Target, a peptide deformylase from the Parcubacteria group: MKILTVENEKEEKLLRQKTKEIEIPLDLKIKKIIPEMKEIMKKNDGVGLSANQIGLPWRFFVAEYQNKSYVLINPKILKHSKKIILAEEGCLSVPNFVGLVSRYESIIIEAFNSNNKKIKIKAKNMLARIFQHEIDHLDGIIFTDKAKKIYQINNKNEK

Starting design, a 64-residue minibinder: MKSITIRTDSGDVYEVIDDRPNVILRNADTGAEIPLLPEEGGFNWLPNRELRRLLEAAVKELRQ

Predicted starting complex, target first:
């Protein structure tokens, strides 16, 4: 499996599709894909990866921050802070660009885990930013849609 | 203001400027300045692993 990018027109169309909620309990094929997504994320030094970034139509993402791993299935933000933070975001699907994006400083997120249990997580700062970023992906929204300013970091690279 | 110049293997040159709470990443060729907020998760959002490593080292030195 490969990470889709906006540099390819067909891949961008897939990135823009809203994902479908997953029936609980999880189908075996989805349970098998979860560890593969974590490996793809780690190999690419990512902090989060949504299923539609690898062409899957399912509403889940994986994330890793400060040596903790997260699997959030059918995620929904229940509450958020009034305070917002403007800070940089990047995306494996938008290579060589960074944007300044306003996100809620904290959120309470509800989801199912890989064991079919409903969970709630209170996230702050970077973790909250990661979760909001990944939920947007599941809705076909990319950080450049919300960025107040976008910067190119590198010159074009040949592979 | 204190700064450190970093150079990538591809030849890109950046100046890393300590402007707390931000770090400013300035492209030496274009003059473009990107405000980064290290406390908001460091440089994990940057897609270039080499640039992340160089930035982390530069900021560590600037803020010792």
């Amino acid at each position: 499996m490969k990470i889709l990018t906006v540099e390819n027109e067909k891949e961008e169309k897939l990135l823009r599709q809203k994902t479908k909620e997953i029936e609980i309990p999880l189908d075996l094929k989805i349970k098998k894909i979860i560890p593969e997504m974590k490996e793809i994320m780690k190999k690419n030094d990512g902090v989060g990866l949504s299923a539609n970034q690898i062409g899957l139509p399912w509403r889940f993402f994986v994330a890793e921050y400060q040596n903790k791993s997260y699997v959030l299935i059918n995620p929904k933000i229940l509450k958020h802070s009034k305070k917002i933070i403007l800070a940089e975001e990047g995306c494996l699907s938008v290579p060589n660009f960074v944007g300044l994006v306003s996100r809620y400083e904290s959120i309470i997120i509800e989801a199912f885990n890989s064991n079919n249990k409903k969970i709630k997580i209170k996230a702050k700062n970077m973790l909250a930013r990661i979760f909001q970023h990944e939920i947007d992906h599941l809705d076909g929204i990319i950080f450049t849609d919300k960025a107040k300013k976008i910067y190119q970091i590198n010159n074009k690279n040949e592979k | 203001m204190k700064s450190i110049t970093i150079r990538t293997d591809s030849g890109d040159v950046y100046e890393v400027i300590d402007d707390r709470p931000n770090v400013i990443l300035r492209n030496a060729d274009t003059g473009a300045e990107i405000p980064l907020l290290p406390e908001e998760g460091g440089f994990n959002w940057l897609p270039n692993r080499e640039l992340r490593r160089l930035l982390e080292a530069a900021v560590k030195e600037l803020r010792q």

The binder meets several parts of the target at once. Its fourth strand and the following loop, I34 through L37, run along target Y151, L100, A87 and E88, while binder Y14 reaches the backbone of target I153. Binder W45 sits among target V47, the E88 to G90 stretch, and the helix residues M126, R129, I130 and H133, with binder E40 nearby. From the binder's helix, R49 and R52 meet the acidic target residue D45.

Structures and outcomes here are all computed rather than measured, with each swap judged by how the predicted interface is rated. Every mutant is built on and compared with the working design, meaning the best one so far.

## Mutant 1: positions 14 and 40

Y to I at position 14 plus E to T at position 40 ranks lower. In the starting design, Y14 on the second strand hydrogen bonds to the target's I153 backbone. E40, in a loop, lies against target I85, A87 and N125, hydrogen bonds to the M126 backbone and forms a salt bridge with R129. Isoleucine has no hydroxyl and threonine is short and uncharged, so either could be costly. The mutant cannot be placed reliably on the target, and the two effects cannot be separated.

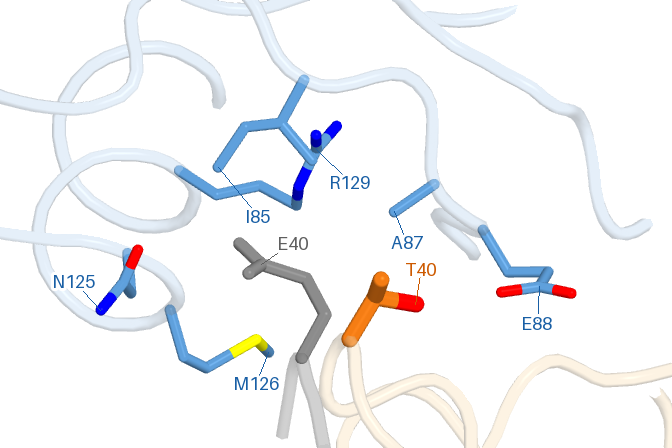
E to T at position 40 near target I85, A87, M126 and R129, with the old side chain gray, the new one orange and target residues blue. Dashes in these pictures mark polar contacts in a single prediction; the text counts only contacts that most of the models share.

## Mutant 2: positions 49 and 52

The calculation disfavors R to P at position 49 combined with R to Q at position 52. R49 forms a salt bridge with target D45, and R52 hydrogen bonds to that residue's backbone. The swaps remove both positive charges, and proline may also disturb the helix. No dependable binding geometry emerges to show which matters more.

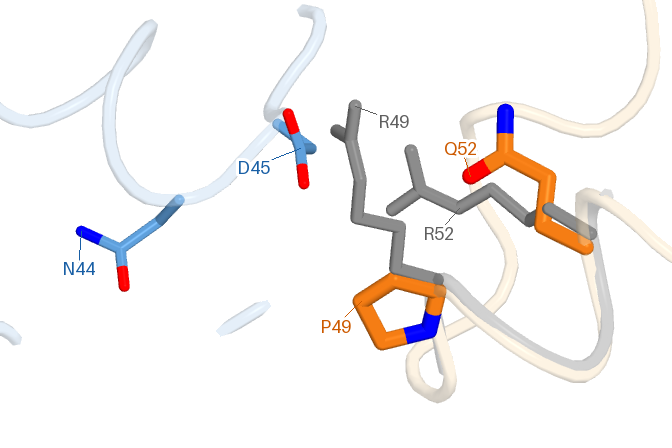
R to P at position 49 and R to Q at position 52, laid onto the earlier design's pose, near target N44 and D45.

## Mutant 3: positions 34 and 49

With I to V at position 34 and R to N at position 49, the modelled interface deteriorates, and the binder's placement becomes uncertain. Valine offers less nonpolar surface to target Y151 than isoleucine, and neutral asparagine cannot keep the salt bridge to target D45. Either loss could account for the result.

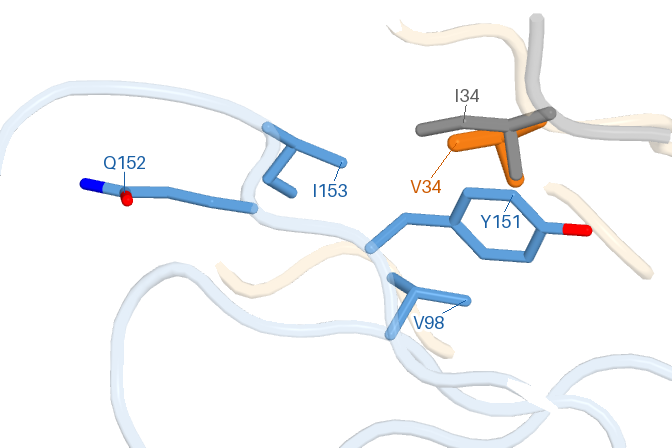
I to V at position 34, with target V98, Y151, Q152 and I153.

## Mutant 4: position 35

P to Y at position 35 ranks lower. The proline, on the fourth strand, rests against target L100 and Y151. Tyrosine is much larger and gives up proline's backbone restraint, so crowding or a change in strand shape is plausible, though the predicted complex is too uncertain to say.

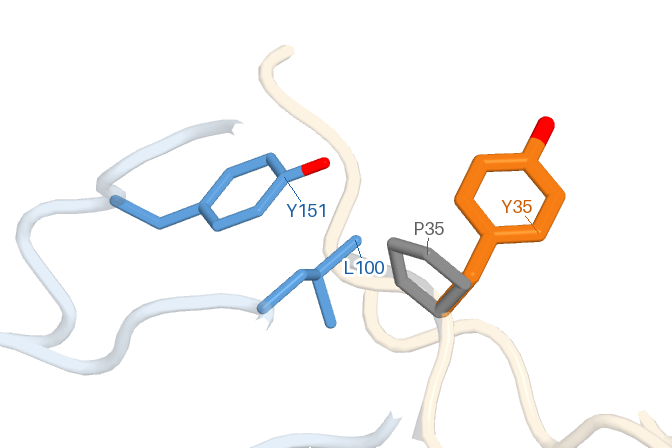
P to Y at position 35, laid onto the earlier design's pose, beside target L100 and Y151.

## Mutant 5: position 52

R to Y at position 52 is disfavored, leaving the binder without a well-defined position. Since this swap comes alone, it shows that the arginine matters in its own right. A long, flexible, positive side chain probably suits the backbone and acidic surroundings of target D45 better than a stiff, neutral ring.

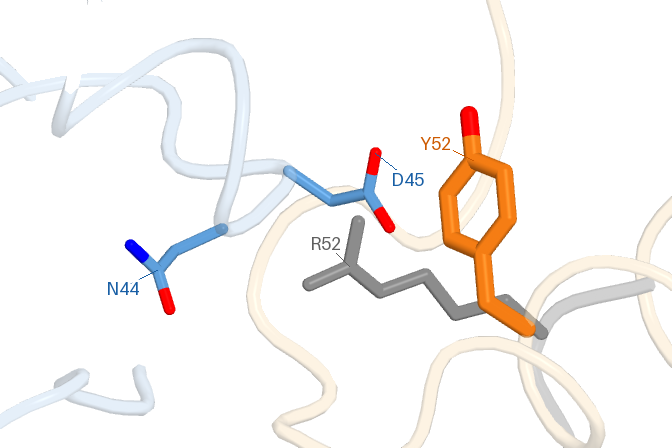
R to Y at position 52, next to target N44 and D45.

## Mutant 6: positions 36 and 52

The modelled interface deteriorates with L to S at position 36 and R to L at position 52, and again the docking is unreliable. Serine has little of the bulk that L36 sets against target E88, and a leucine side chain cannot hydrogen bond to target D45. This fits a need for arginine at 52 but says little about position 36 alone.

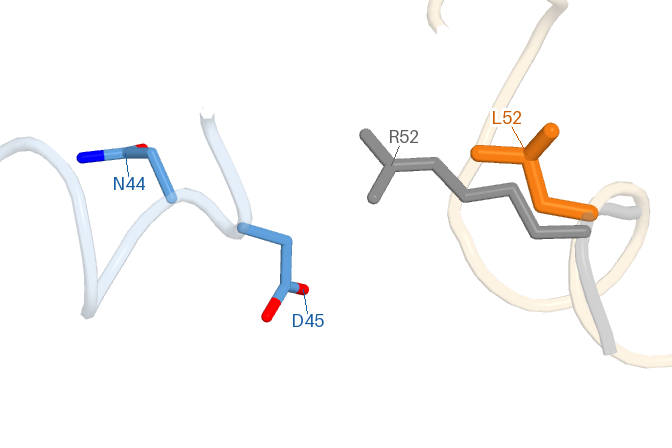
R to L at position 52, laid onto the earlier design's pose, near target N44 and D45.

## Mutant 7: position 34

I to L at position 34 ranks higher. Isoleucine contacts target Y151, whereas leucine reaches both Y151 and V98, and the neighboring binder residue E33 gains a backbone hydrogen bond to Y151. The two side chains are the same size, but leucine branches farther from the backbone, which seems to fit this nonpolar patch and let the strand settle against the target. L34 goes into the working design.

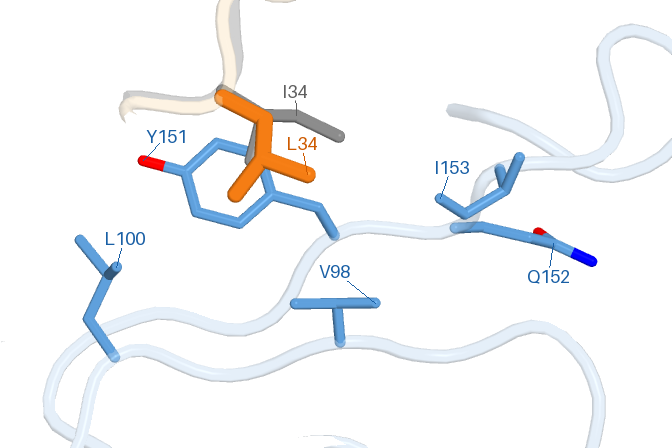
I to L at position 34, among target V98, L100, Y151 and I153.

## Mutant 8: position 35

P to D at position 35 is strongly disfavored. In the working design the proline lies against target L100, and with aspartate there is no trustworthy arrangement of the two proteins. A charge makes a poor neighbor for leucine. Taken with the tyrosine result, this suggests the position needs something compact and nonpolar, or proline's rigidity in particular.

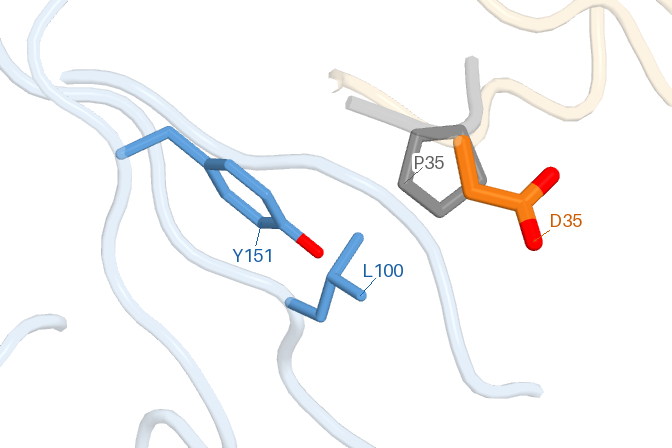
P to D at position 35, laid onto the earlier design's pose, beside target L100 and Y151.

## Mutant 9: position 44

N to P at position 44 improves the modelled interface greatly. The loop asparagine touches target V47, and proline keeps that contact while adding M126. Elsewhere, binder E39 gains a hydrogen bond to the target's M126 backbone, and binder S10 meets target N157. A nonpolar ring suits valine and methionine, and it may also stiffen the loop just ahead of binder W45. The working design now carries L34 and P44.

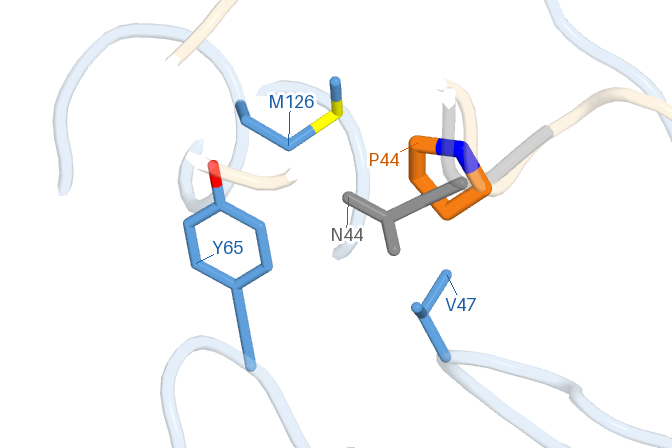
N to P at position 44, with target V47, Y65 and M126.

## Mutant 10: positions 33 and 52

E to Q at position 33 together with R to M at position 52 ranks far lower. The backbone hydrogen bond from residue 33 to target Y151 gives way to a glancing contact. Methionine fails to engage the target where arginine bonded to the D45 backbone, and binder E39 loses its bond to target M126. Position 52 is a reasonable suspect given the earlier results, but the glutamine may contribute too.

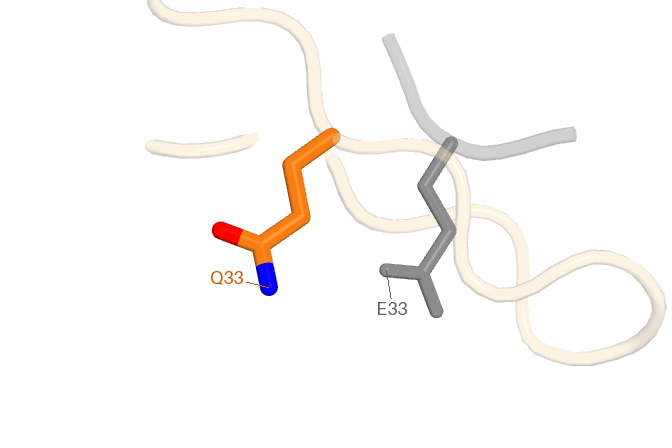
E to Q at position 33, with no target residue close enough to be drawn.

## Mutant 11: position 12

The calculation disfavors D to N at position 12. The aspartate, on the second strand, only grazes target N154, N155 and K156, while asparagine sits more closely against N154 and K156. Other contacts shift: binder E39 trades its bond to the target's M126 backbone for one to Y65, binder P35 leaves target Y151, and binder S10 leaves target N157. Those losses may outweigh the closer local fit.

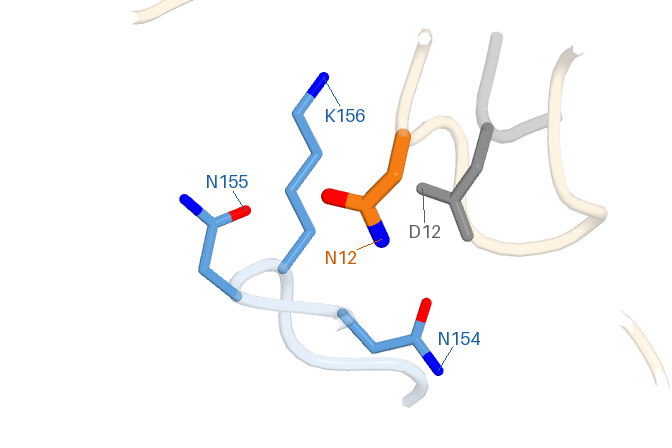
D to N at position 12, facing target N154, N155 and K156.

## Mutant 12: position 9

D to K at position 9 leaves the ranking essentially unchanged. Neither side chain makes a consistent contact with the target from this loop, which probably explains why even a charge reversal is tolerated. The working design keeps D9.

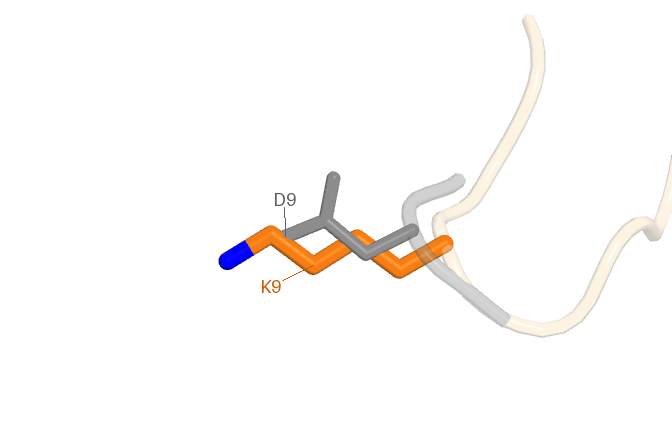
D to K at position 9, where no target residue is near enough to be shown.

## Mutant 13: position 37

With L to N at position 37, the modelled interface deteriorates sharply. The backbone hydrogen bond to target E88 survives, but the side-chain contact with A87 disappears. Binder S10, P35 and E39 also lose their contacts with target N157, Y151 and M126, respectively. The backbone bond is apparently not enough, and leucine's nonpolar cover over A87 may help hold the whole segment in place.

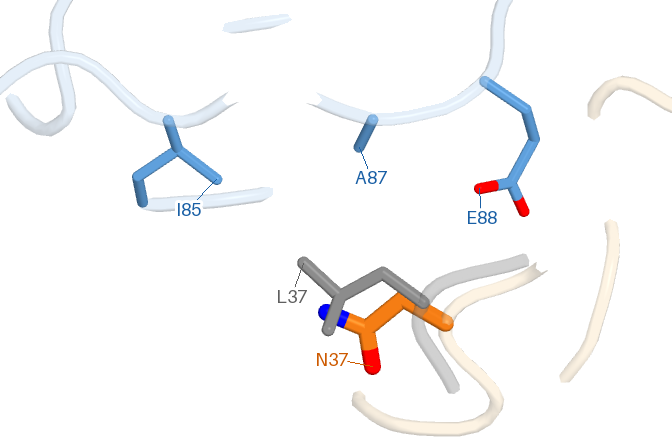
L to N at position 37, near target I85, A87 and E88.

## Mutant 14: position 45

W to Y at position 45 ranks about the same. Tyrosine keeps the contacts with target E89, G90, M126, R129, I130 and H133 and picks up V47. It gives up E88, including the hydrogen bond to its backbone, and binder P35 slips off target Y151. Filling this pocket with an aromatic ring seems to count for more than that particular bond. W45 stays.

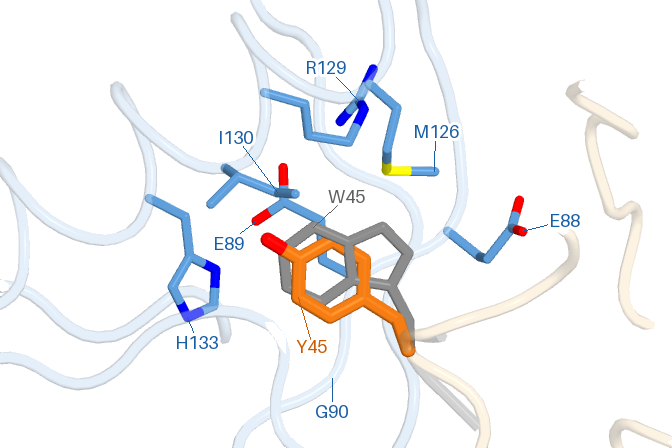
W to Y at position 45, surrounded by target E88, E89, G90, M126, R129, I130 and H133.

## Mutant 15: position 36

L to F at position 36 ranks much lower, and the binder can no longer be placed with any assurance. Leucine lies against target E88, right beside the backbone bond made by binder L37. Phenylalanine is also nonpolar, so its greater width and rigidity are the likelier problem, either against the target or within the binder's own fold.

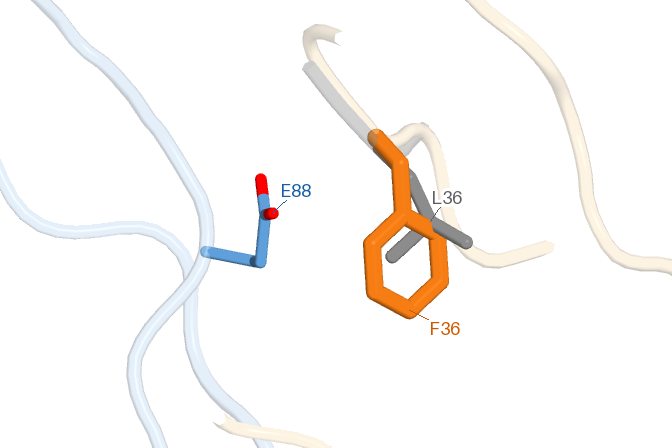
L to F at position 36, beside target E88.

## Mutant 16: positions 12 and 39

D to N at position 12 paired with E to D at position 39 is favored by the calculation. Where aspartate only brushed the target, N12 hydrogen bonds to N155 and to the backbone at N154 and K156, helped by an amide that can donate as well as accept. The shorter D39 stays against target M126 but hydrogen bonds to Y65 instead of the M126 backbone. Binder S10 loses target N157.

The same swap at position 12 ranks lower on its own, so D39 makes the difference in this background, perhaps by letting both regions seat together. D39 is never tested alone, so its independent value is unknown. Both swaps join the working design.

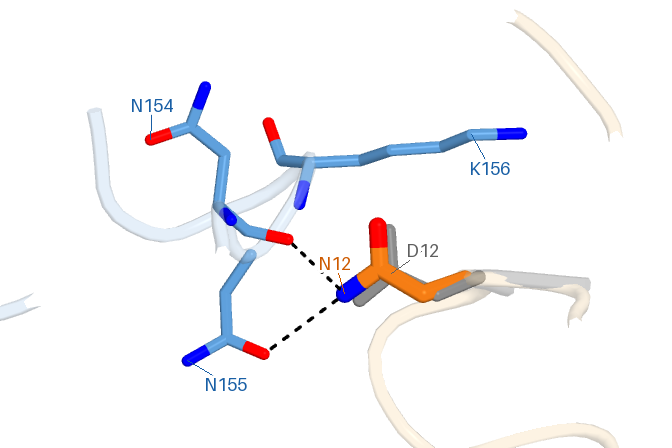
D to N at position 12, alongside target N154, N155 and K156.

## Mutant 17: positions 10 and 48

S to A at position 10 with N to D at position 48 makes no real difference to the ranking. Alanine cannot keep serine's hydrogen bond to target N155 and only skims K156 and E158. Binder N12 also loses its bonds to N155 and the N154 backbone, though it still touches N154. Meanwhile D48 hydrogen bonds to target N154, where asparagine had only grazed N155, and binder Y14 bonds to N154 too. The gains and losses appear to cancel, and neither swap is kept.

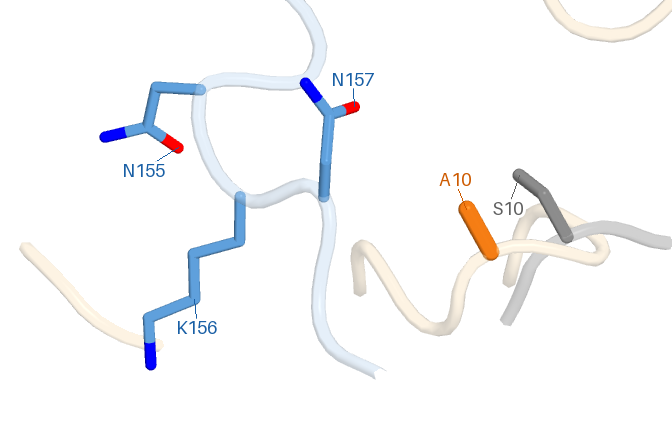
S to A at position 10, near target N155, K156 and N157.

## Mutant 18: position 34

L to Y at position 34 is heavily disfavored, with no convincing complex predicted. Leucine fits against target V98 and Y151, and a long aromatic side chain with a polar tip probably cannot use the same space. Along with leucine's advantage over isoleucine, this points to a patch that is selective about shape.

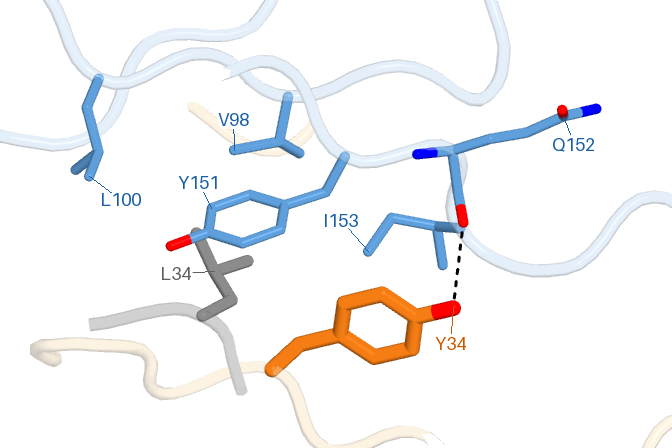
L to Y at position 34, among target V98, L100, Y151 and I153.

## What the target wants

The best design overall is mutant 16: MKSITIRTDSGNVYEVIDDRPNVILRNADTGAELPLLPDEGGFPWLPNRELRRLLEAAVKELRQ

It ranks far higher than the start and has a confidently predicted interface. It carries D to N at position 12, I to L at position 34, E to D at position 39 and N to P at position 44.

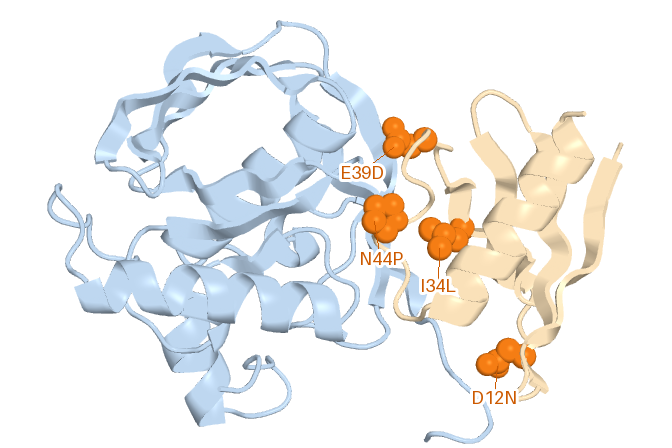
The whole final complex, with the target pale blue, the binder pale orange and the side chains that differ from the start as orange spheres.

The predictions favor modestly sized nonpolar side chains along binder positions 34 to 37: leucine at 34 against target V98 and Y151, proline at 35 against L100, leucine at 36 against E88 and leucine at 37 over A87. Backbone hydrogen bonds from binder 33 to target Y151 and from binder 37 to target E88 flank this run. In the following loop, they favor proline at 44 against target V47 and M126, then tryptophan or tyrosine at 45 in the pocket lined by target G90, M126, R129, I130 and H133.

Among the polar contacts, the calculation prefers arginine at binder position 52 facing target D45. Binder R49 forms a salt bridge with the same residue and is sensible to keep, although it is only ever changed alongside another position. Binder N12, bonding to target N154 through K156, is favored when accompanied by D39, which bonds to target Y65. The hydrogen bonding around target N154 and N155 can rearrange with little predicted cost, and binder position 9 accepts either charge.

The swaps to avoid, by these predictions, are bulky aromatics at binder positions 34 to 36, a negative charge at 35, a polar replacement for L37, loss of the arginine at 52, and N12 without D39.